Side-chain substitutions in a nanobody designed against flavin reductase

The target is a flavin reductase from Pseudomonadota: MPELNPAEFRHAASRFTTGVTVITSLARNKEIIGMTANSFMTVSLSPPTVLVSVMNGRTLNAIEHSGKFAINVLPAAAKDISNHFAGRPVPGLTPDFAKSRGMPKLKEAIAYFDCRIEKFIQVADHTLLVAKVNDCCYKDVEDPLIFFSSQYHSLNAEI

The starting nanobody, numbered sequentially along its chain, is: QVQLVESGGGLVQAGGSLRLSCAASGFTYDNLFYWWYRQAPGKEREWVAAINTGSGDTWYADSVKGRFTISRDNAKNTVYLQMNSLKPEDTAVYYCNVSGADVNRPYFSYWGQGTQVTVSA

The predicted pose of the binder on its target:
């Protein structure tokens, strides 16, 4: 059978709408490190468990070392923050972090999950991070950043 | 700022060879997918080949398997399409496209301007 065309797979995947997150942790030298991801999902309410899929790289290495990370859900206005942590630097942008007892929390985040690793599952060039949530918080008033059809969007009207 | 520069197109007789280049700049990702597409006049753009520059994996459309080879020069941040045994039906504008290799990140995708390949009978 012919091998699946990676362009077809990527285009089909782009039809699934997601929010946008920044996964943050601390490197061994205590530097704040992060990466943009749209693979976040909740797994269980009891115990509070989440999952995110991350590619090999500096952020994964930091999480493998510390066993800890945070998930920062981005608001609609934070396109530049998303680009920054996706390797598309924005001139003059310095991400702003709030005080946190846990892993780094972006000041703009509309939801925050402080996580400890329960299980690493390596799948091809990604690792699934199954994690327990130590603490979380949220804001009610700001709309989320949305990713669909390979573009950023904001919410429109309720149906 | 992302830039893609294609080069290497031209006129060649059937059975001949050409090597296309796609040089990219402005990325900070470790892993990228490069795509070659082509579009003949009056036809839809069709996919030709792809490479994941991190893993080295390659993929080819059935119409070019065994004749075309995609490769990478890491030092030059450049991807090549070696086209051998060219046929008149390979005549098209060839486009380079680059994107991040990670389907679990918000996407970027950039197109080059294209380079013309003409294969005479």
């Amino acid at each position: 059978m012919p091998e699946l065309n990676p362009a077809e797979f990527r285009h089909a995947a782009s039809r699934f709408t997601t929010g946008v997150t920044v996964i943050t942790s601390l490197a061994r030298n205590k530097e704040i490190i992060g990466m943009t991801a749209n693979s976040f999902m909740t797994v269980s309410l009891s115990p509070p468990t989440v999952l995110v899929s991350v590619m090999n790289g500096r952020t994964l290495n930091a999480i493998e070392h510390s066993g800890k990370f945070a998930i920062n859900v981005l608001p609609a206005a934070a396109k530049d923050i998303s680009n920054h942590f996706a390797g598309r630097p924005v001139p003059g942008l310095t991400p702003d972090f709030a005080k946190s007892r846990g892993m780094p929390k972006l000041k703009e985040a509309i939801a925050y999950f402080d996580c400890r690793i329960e299980k690493f599952i390596q799948v091809a060039d990604h690792t699934l991070l199954v994690a327990k949530v130590n603490d979380c918080c949220y804001k009610d008033v700001e709309d989320p950043l949305i990713f669909f059809s390979s573009q950023y969007h904001s919410l429109n009207a309720e149906i | 700022q992302v830039q893609l520069v294609e080069s290497g197109g031209g006129l060649v007789q059937a059975g001949g060879s050409l090597r296309l280049s796609c040089a990219a700049s402005g990325f900070t990702y470790d892993n990228l997918f490069y795509w070659w597409y082509r579009q003949a006049p009056g036809k839809e753009r069709e996919w030709v080949a792809a490479i994941n520059t991190g893993s080295g994996d390659t993929w080819y459309a059935d119409s070019v398997k065994g004749r075309f080879t995609i490769s990478r020069d890491n030092a030059k941040n450049t991807v090549y399409l070696q086209m051998n045994s060219l046929k008149p039906e390979d005549t098209a504008v060839y486009y380079c496209n680059v994107s991040g290799a990670d389907v679990n990140r918000p996407y970027f995708s950039y197109w080059g301007q294209g380079t013309q390949v003409t294969v005479s009978a």

All structures and binding effects described here, however plausible, are computed predictions and have not been measured.

The first candidate carries Phe108Glu in the binder's CDR3 loop. In simulations of the complex, it binds more favorably than the starting design. Phe108 lies against the target's Arg88, whereas the glutamate forms a salt bridge with Lys79 and touches Gln151 and Tyr152. The neighboring binder residue, Ser109, also gains a backbone hydrogen bond with the target's Ser150. An acid probably suits this site because it can pair with the lysine while its methylene groups preserve some packing. This candidate becomes the template, the best design so far and the basis for further substitutions.

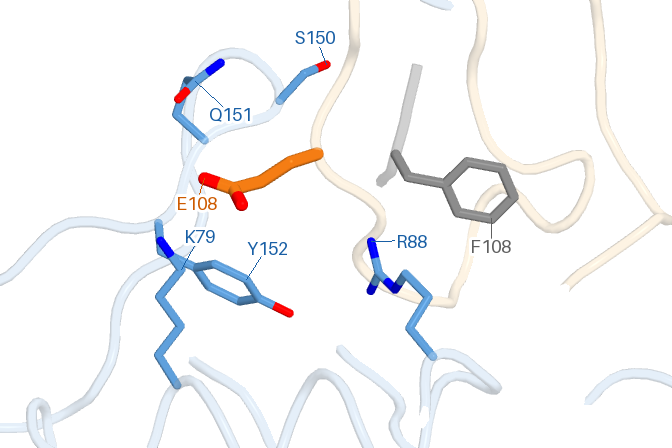
Phe108Glu near the target's Lys79, Arg88, Gln151 and Tyr152, with the old side chain in gray, the new one in orange and target residues in blue. Each close-up shows one of several predicted models, with close polar atoms joined by dashes; a bond that most other predictions lack is treated as absent in the text.

The next candidate combines Tyr107Arg and Ser109Leu in CDR3, and predicted binding goes down relative to the template. Arg107 meets the target's Arg88, as the tyrosine does, but brings like charges together. Leu109 touches the target's Ser150 without the serine's backbone hydrogen bond, and the binder's Glu108 loses its salt bridge to Lys79. These changes seem to outweigh new contacts made by CDR1, although neither substitution can be blamed individually.

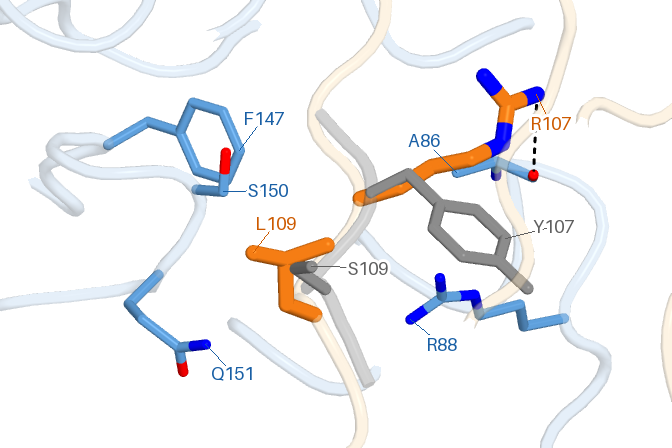
Tyr107Arg and Ser109Leu with the target's Arg88, Phe147 and Ser150.

With Trp35Tyr in CDR1 and Arg105Phe in CDR3, the predicted association is far weaker than in the template, and the nanobody has no reliable placement. In the template, Trp35 covers the target's helical Pro6, Ala7 and Arg10, while Arg105 lies against Met35, Thr36 and Ala86. Tyrosine offers a smaller ring than tryptophan, and phenylalanine lacks arginine's charge and hydrogen-bond donors. Either loss could matter.

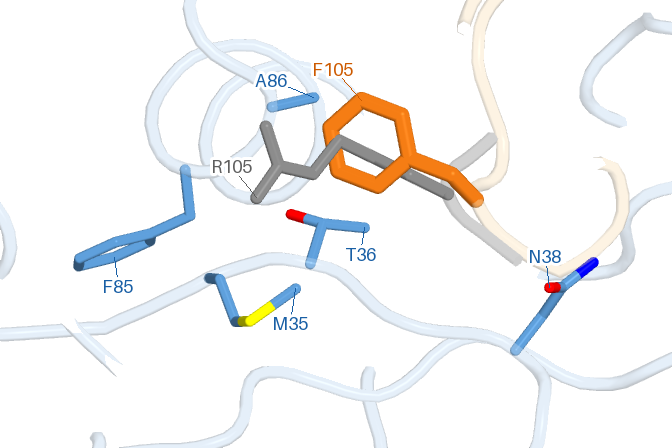
Arg105Phe with the target's Met35, Thr36, Phe85 and Ala86.

Val103Ile together with Tyr107Trp, both in CDR3, amounts to a predicted improvement. Val103 only grazes the target's Arg10 and Asn38, whereas the longer isoleucine settles against Arg10. Trp107 keeps the contact with the target's Arg88 and presents a broader aromatic face, which is generally a good partner for a guanidinium group. The binder's Thr28 also gains contacts with Gly87 and Pro89. Either enlargement may be responsible, and both enter the template.

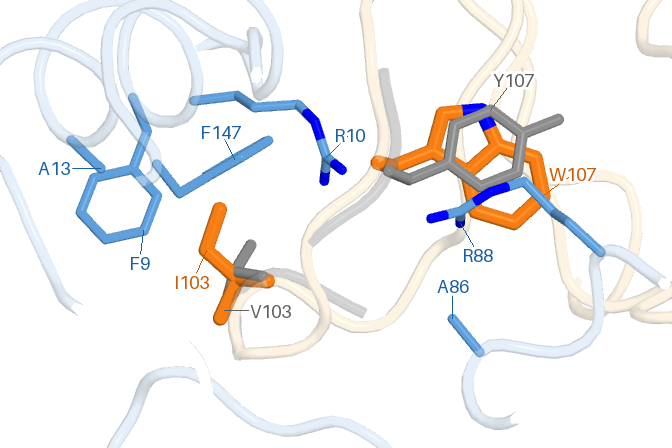
Val103Ile and Tyr107Trp with the target's Phe9, Arg10, Ala86 and Arg88.

Judged against this template, a candidate with Asp102Arg and Pro106Leu in CDR3 has a far looser predicted hold, and its position on the target is uncertain. Asp102 normally touches the target's Met55 and hydrogen-bonds to His126. Pro106 nestles among the target's Val20, Thr36, Ala37, Asn38, Phe147 and Tyr152, with its backbone bonded to Arg88. Reversing the charge at one site and replacing a compact, rigid ring at the other could each disrupt the loop's fit.

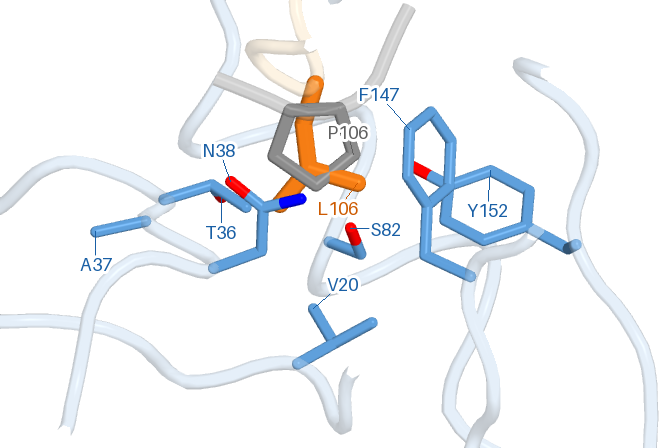
Pro106Leu with the target's Val20, Thr36, Asn38, Phe147 and Tyr152.

In simulations, the CDR3 pair Gly100Leu and Ser109Asp binds about as favorably as the template. Leu100 gives up the glycine's backbone hydrogen bond to the target's Arg10 and only brushes Ala86. Asp109 retains the backbone bond with the target's Ser150 and adds some packing there, while the binder's Ile103 shifts from Arg10 to Phe9. Gains and losses may simply cancel, and the template is unchanged.

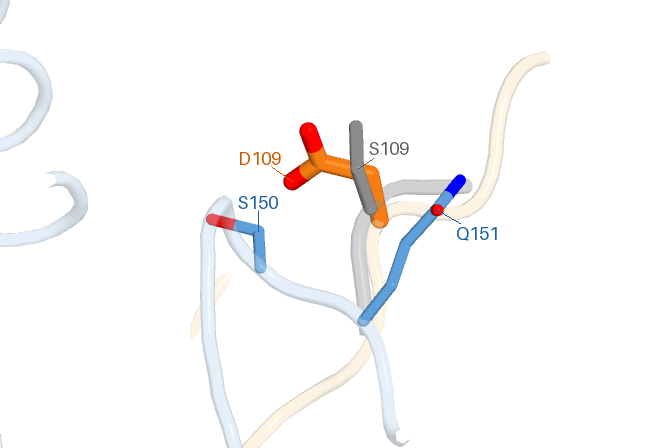
Ser109Asp beside the target's Ser150 and Gln151.

Ser99Asp with Trp107Tyr, again in CDR3, sends predicted binding down. Asp99 replaces the serine's hydrogen bond to the target's Arg10 with a salt bridge, which looks attractive in isolation. Tyr107 still meets Arg88, but with a smaller ring, and the binder's Pro106 loses its backbone bond to that residue. The cost may come from the smaller ring or from stripping water from the new charge. In either case, an added salt bridge does not ensure a better design.

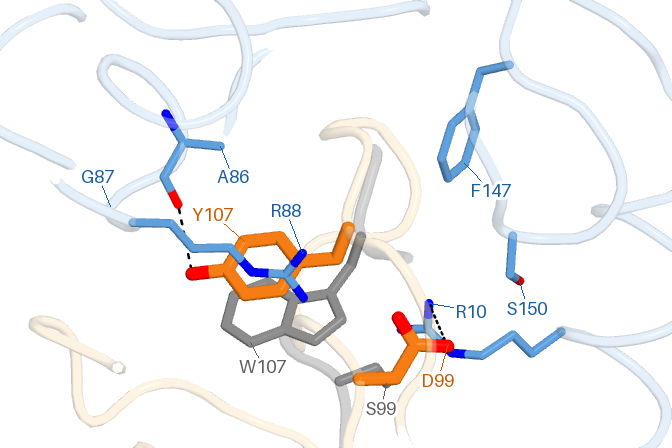
Ser99Asp and Trp107Tyr with the target's Arg10, Ala86 and Arg88.

In the Ser99Val candidate, the modelled association is stronger than in the template. Valine cannot reproduce the serine's hydrogen bond and instead rests against the target's Arg10. The binder's Ile103 gains contact with Phe9, although Trp35 loses its contact with Arg10. Arginine has a long aliphatic stem, and a small nonpolar neighbor plausibly serves it better here than a polar one. Val99 is carried forward.

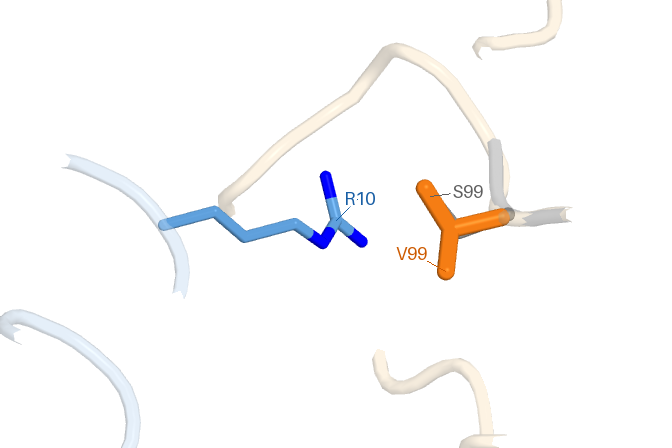
Ser99Val beside the target's Arg10.

The combination of Ala101Val and Pro106Lys in CDR3 is a large predicted setback, leaving no dependable model of the complex. Ala101 has only marginal contact with the target's Arg10 and Met55, whereas Pro106 is closely surrounded. A long, charged lysine seems poorly suited to the proline's largely nonpolar site, though the branched valine could also disturb the loop.

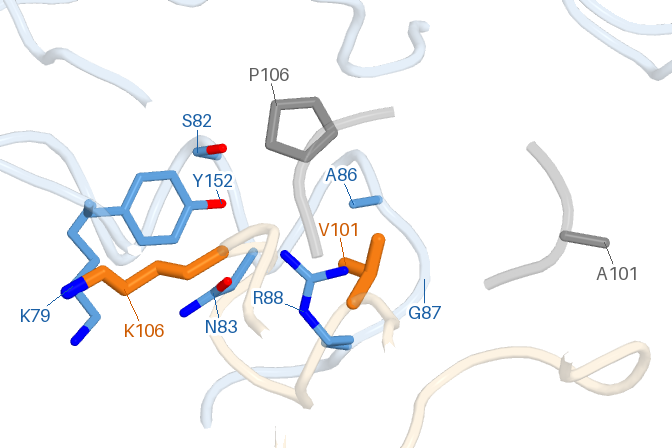
Ala101Val and Pro106Lys laid onto the earlier design's pose, near the target's Lys79, Ala86, Arg88 and Tyr152.

Compared with the template, a candidate bearing Ser55Thr in CDR2 and Gly100Pro in CDR3 has a firmer predicted hold. Neither serine nor threonine at binder position 55 touches the target consistently. Pro100 preserves the backbone hydrogen bond to the target's Arg10 and adds contact through its ring. New hydrogen bonds also join the binder's Tyr29 to Gly87, Arg105 to Ala86 and Glu108 to Arg88, while Pro106 loses its contacts with Arg88 and Tyr152. Proline may stiffen the loop in a useful shape, but its effect is not isolated, and both substitutions join the template.

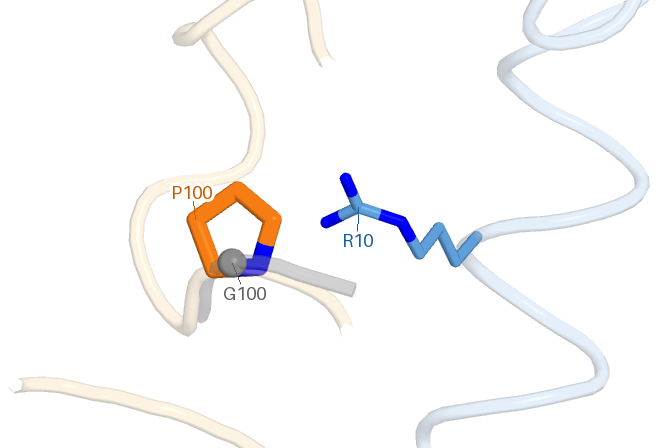
Gly100Pro beside the target's Arg10.

Simulated with Tyr29Val in CDR1 and Pro106Gly in CDR3, the nanobody binds far less favorably than the template and finds no convincing orientation. Tyr29 holds the target's Gly87 through its backbone, a bond that valine could in principle retain. Glycine, however, removes the ring that fills the space by the target's Val20 and Phe147, and it makes the loop more flexible. The proline's loss is thus the likelier cause, though the pairing leaves this open.

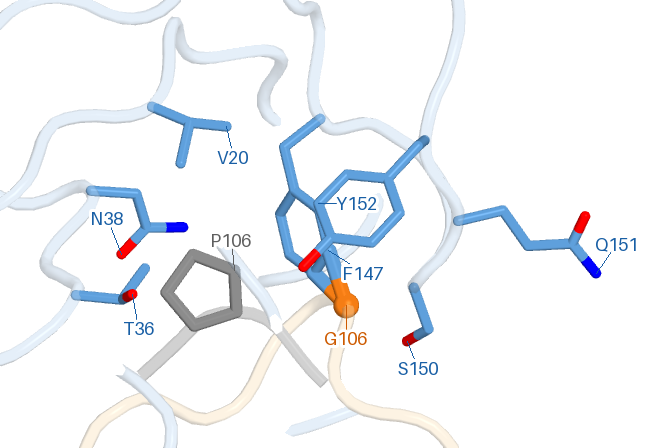
Pro106Gly with the target's Val20, Thr36, Asn38 and Phe147.

Glu108Phe restores the original residue at that position, and predicted binding falls sharply. The phenylalanine touches the target's Arg88, Phe147, Gln151 and Tyr152, but the salt bridge to Lys79 and the backbone bond to Arg88 disappear. The binder's Tyr29 and Ser109 lose their backbone bonds as well. This reversal agrees with the first candidate and suggests that aromatic packing cannot replace the charge pair.

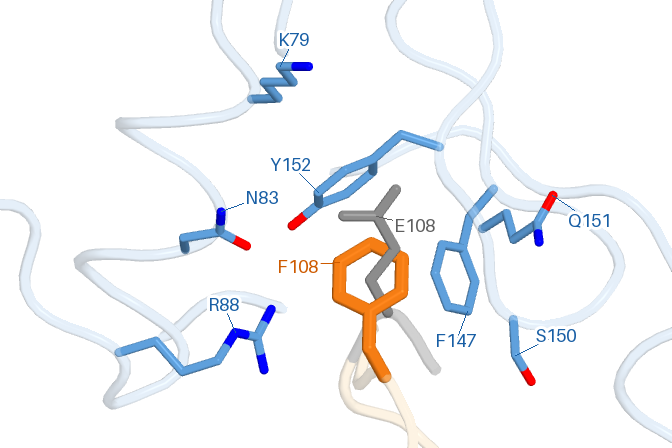
Glu108Phe with the target's Lys79, Arg88, Phe147, Gln151 and Tyr152.

In the Arg105Tyr candidate, the computed association is much weaker than in the template. Arg105 hydrogen-bonds to the target backbone at Phe85 and Ala86. Tyrosine keeps a bond to Ala86 and touches Met35, but no longer engages Phe85, and the binder's Tyr29 and Glu108 lose their backbone bonds to Gly87 and Arg88. A hydroxyl appears to be a poor substitute for a guanidinium group, which can donate to neighboring carbonyls at the end of a helix.

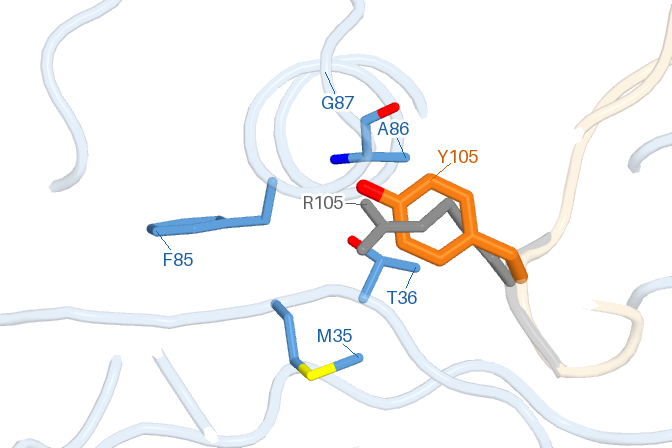
Arg105Tyr with the target's Met35, Phe85, Ala86 and Gly87.

Tyr110Lys, at the end of CDR3, is predicted to be a neutral change. The tyrosine only skims the target's Arg88, and the lysine makes no lasting contact, although the binder's Ser109 gains a backbone bond to Gln151. This position seems peripheral to the interface, and the template keeps its tyrosine.

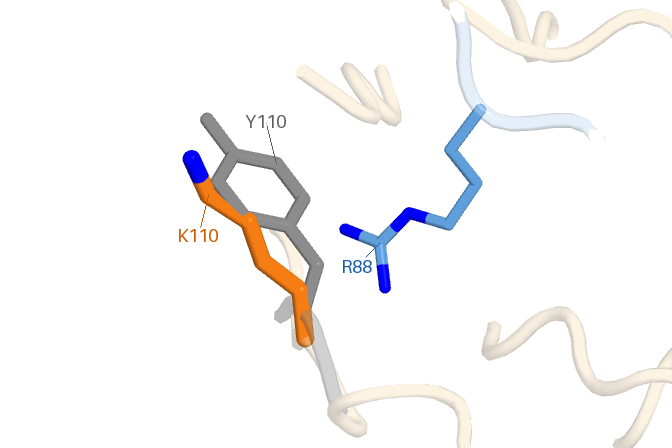
Tyr110Lys near the target's Arg88.

Set against the template, Arg105Phe on its own gives a far looser predicted hold. Phenylalanine still touches the target's Ala86 but cannot hydrogen-bond to it or to Phe85, and the binder's Tyr29 and Glu108 again lose their backbone bonds. Together with the tyrosine result, this suggests that the site needs arginine's polar, charged end. The substitution may also be enough to account for the earlier result with Trp35Tyr.

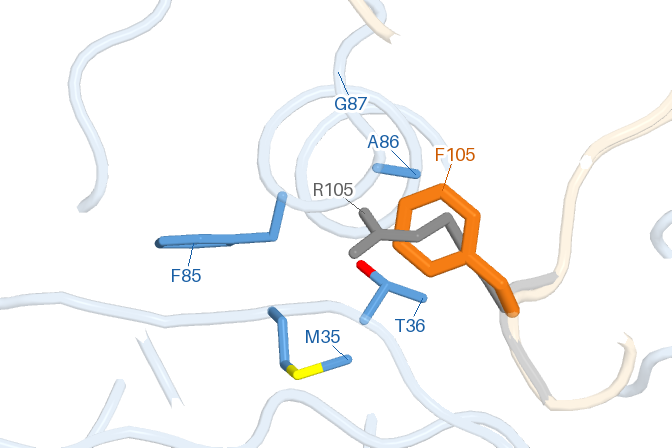
Arg105Phe with the target's Met35, Phe85, Ala86 and Gly87.

In simulations, Asn104Pro with Pro106Ala in CDR3 binds far less favorably than the template, and no trustworthy arrangement emerges. Asn104 pairs its backbone with the target's Asn38, touches Ser39 and hydrogen-bonds to Ser53 and His126. Proline has neither the side-chain amide nor a backbone NH to sustain this network, while alanine would only partly fill the site of Pro106. Both losses are plausible causes.

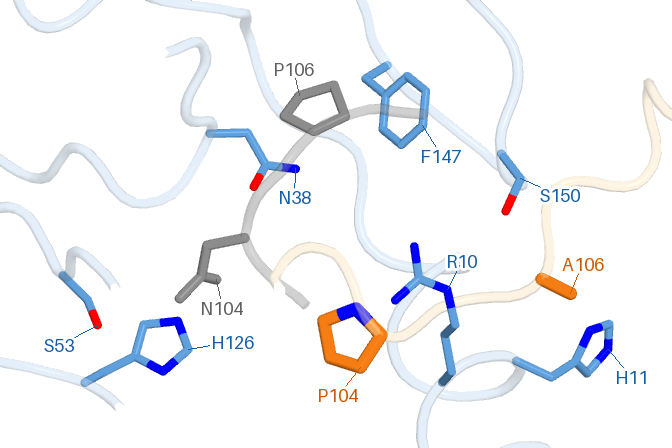
Asn104Pro and Pro106Ala laid onto the earlier design's pose, near the target's Asn38, Ser53, His126 and Phe147.

Tyr29Leu in CDR1 leaves predicted binding roughly flat, and the template stands. Leucine rests against the target's Gly87 without the tyrosine's backbone bond, and the binder's Glu108 loses its backbone bond to Arg88, while Pro106 regains contact with Tyr152. The aromatic ring therefore seems dispensable. Because the same backbone bonds vanish here at little cost, their loss probably does not by itself explain the results at positions 105 and 108.

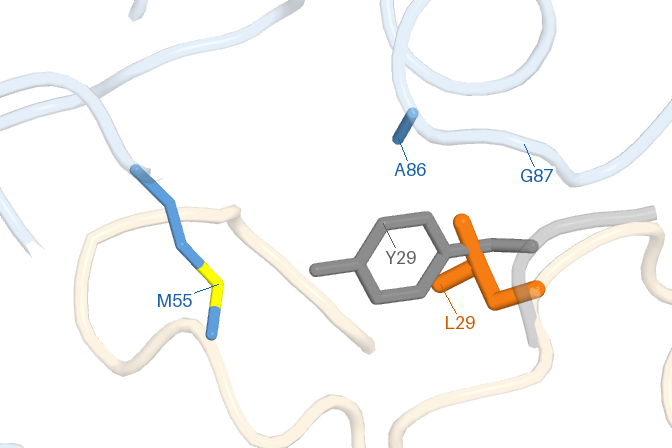
Tyr29Leu with the target's Met55, Ala86 and Gly87.

In the Trp107Ile candidate, the modelled association is far weaker than in the template. Isoleucine still touches the target's Arg88 and also reaches Ala86. The binder's Pro106 gains a backbone bond to Tyr152, and Tyr29 loses its bond to Gly87. These contacts alone do not explain so large a drop. A reasonable inference is that Arg88 favors a broad aromatic face, consistent with the paired substitutions that place tyrosine or arginine here.

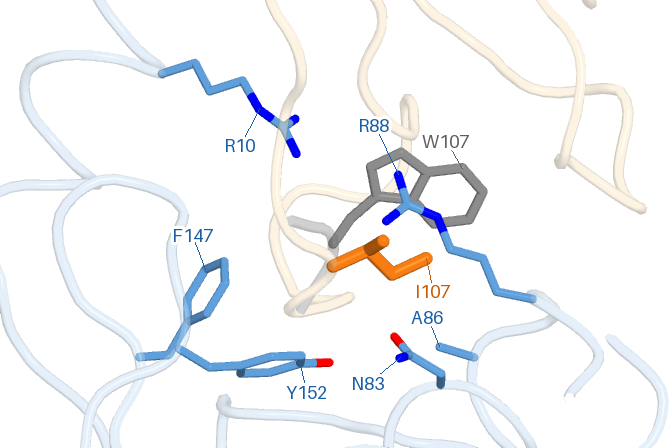
Trp107Ile with the target's Ala86, Arg88 and Phe147.

The best design overall is thus the template carrying Ser55Thr, Ser99Val, Gly100Pro, Val103Ile, Tyr107Trp and Phe108Glu. It is predicted to bind far better than the starting nanobody, with a confidently modelled interface.

Its sequence is: QVQLVESGGGLVQAGGSLRLSCAASGFTYDNLFYWWYRQAPGKEREWVAAINTGTGDTWYADSVKGRFTISRDNAKNTVYLQMNSLKPEDTAVYYCNVVPADINRPWESYWGQGTQVTVSA

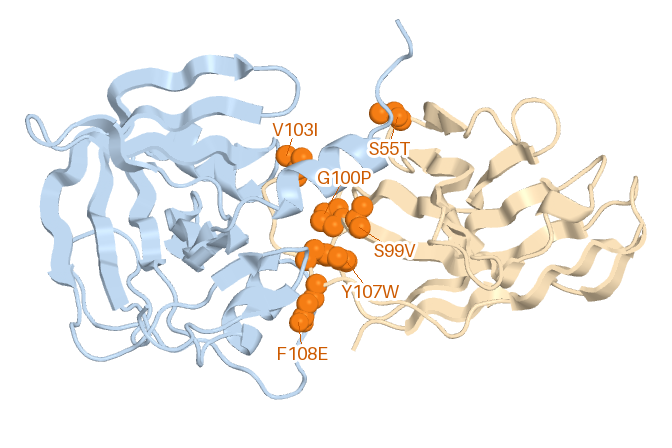
The whole final complex, with the target in pale blue, the binder in pale orange and the side chains that differ from the start as orange spheres.

For this target, the predictions favor an interface carried mainly by CDR3. The clearest preferences are for arginine at binder position 105, bonding to the target backbone at Phe85 and Ala86, tryptophan at 107 against Arg88, and glutamate at 108 paired with Lys79. Beside the target's Phe9 and Arg10, they favor a small nonpolar valine at 99 and, with less direct evidence, proline at 100 and isoleucine at 103. The binder's Phe33, Trp35, Trp47 and Trp59 supply aromatic cover around the target's Pro6 and Ala7, though none is tested alone.

The predictions also favor keeping the binder's Pro106 in its pocket by Val20 and Phe147, and its polar Asp102 and Asn104 near His126. Every candidate that replaces one of these fares far worse, although each carries a second substitution. Binder positions 29 and 110 appear more tolerant. The changes to avoid are an aromatic ring in place of Arg105 or Glu108, a smaller aliphatic side chain in place of Trp107, and probably any replacement of Pro106.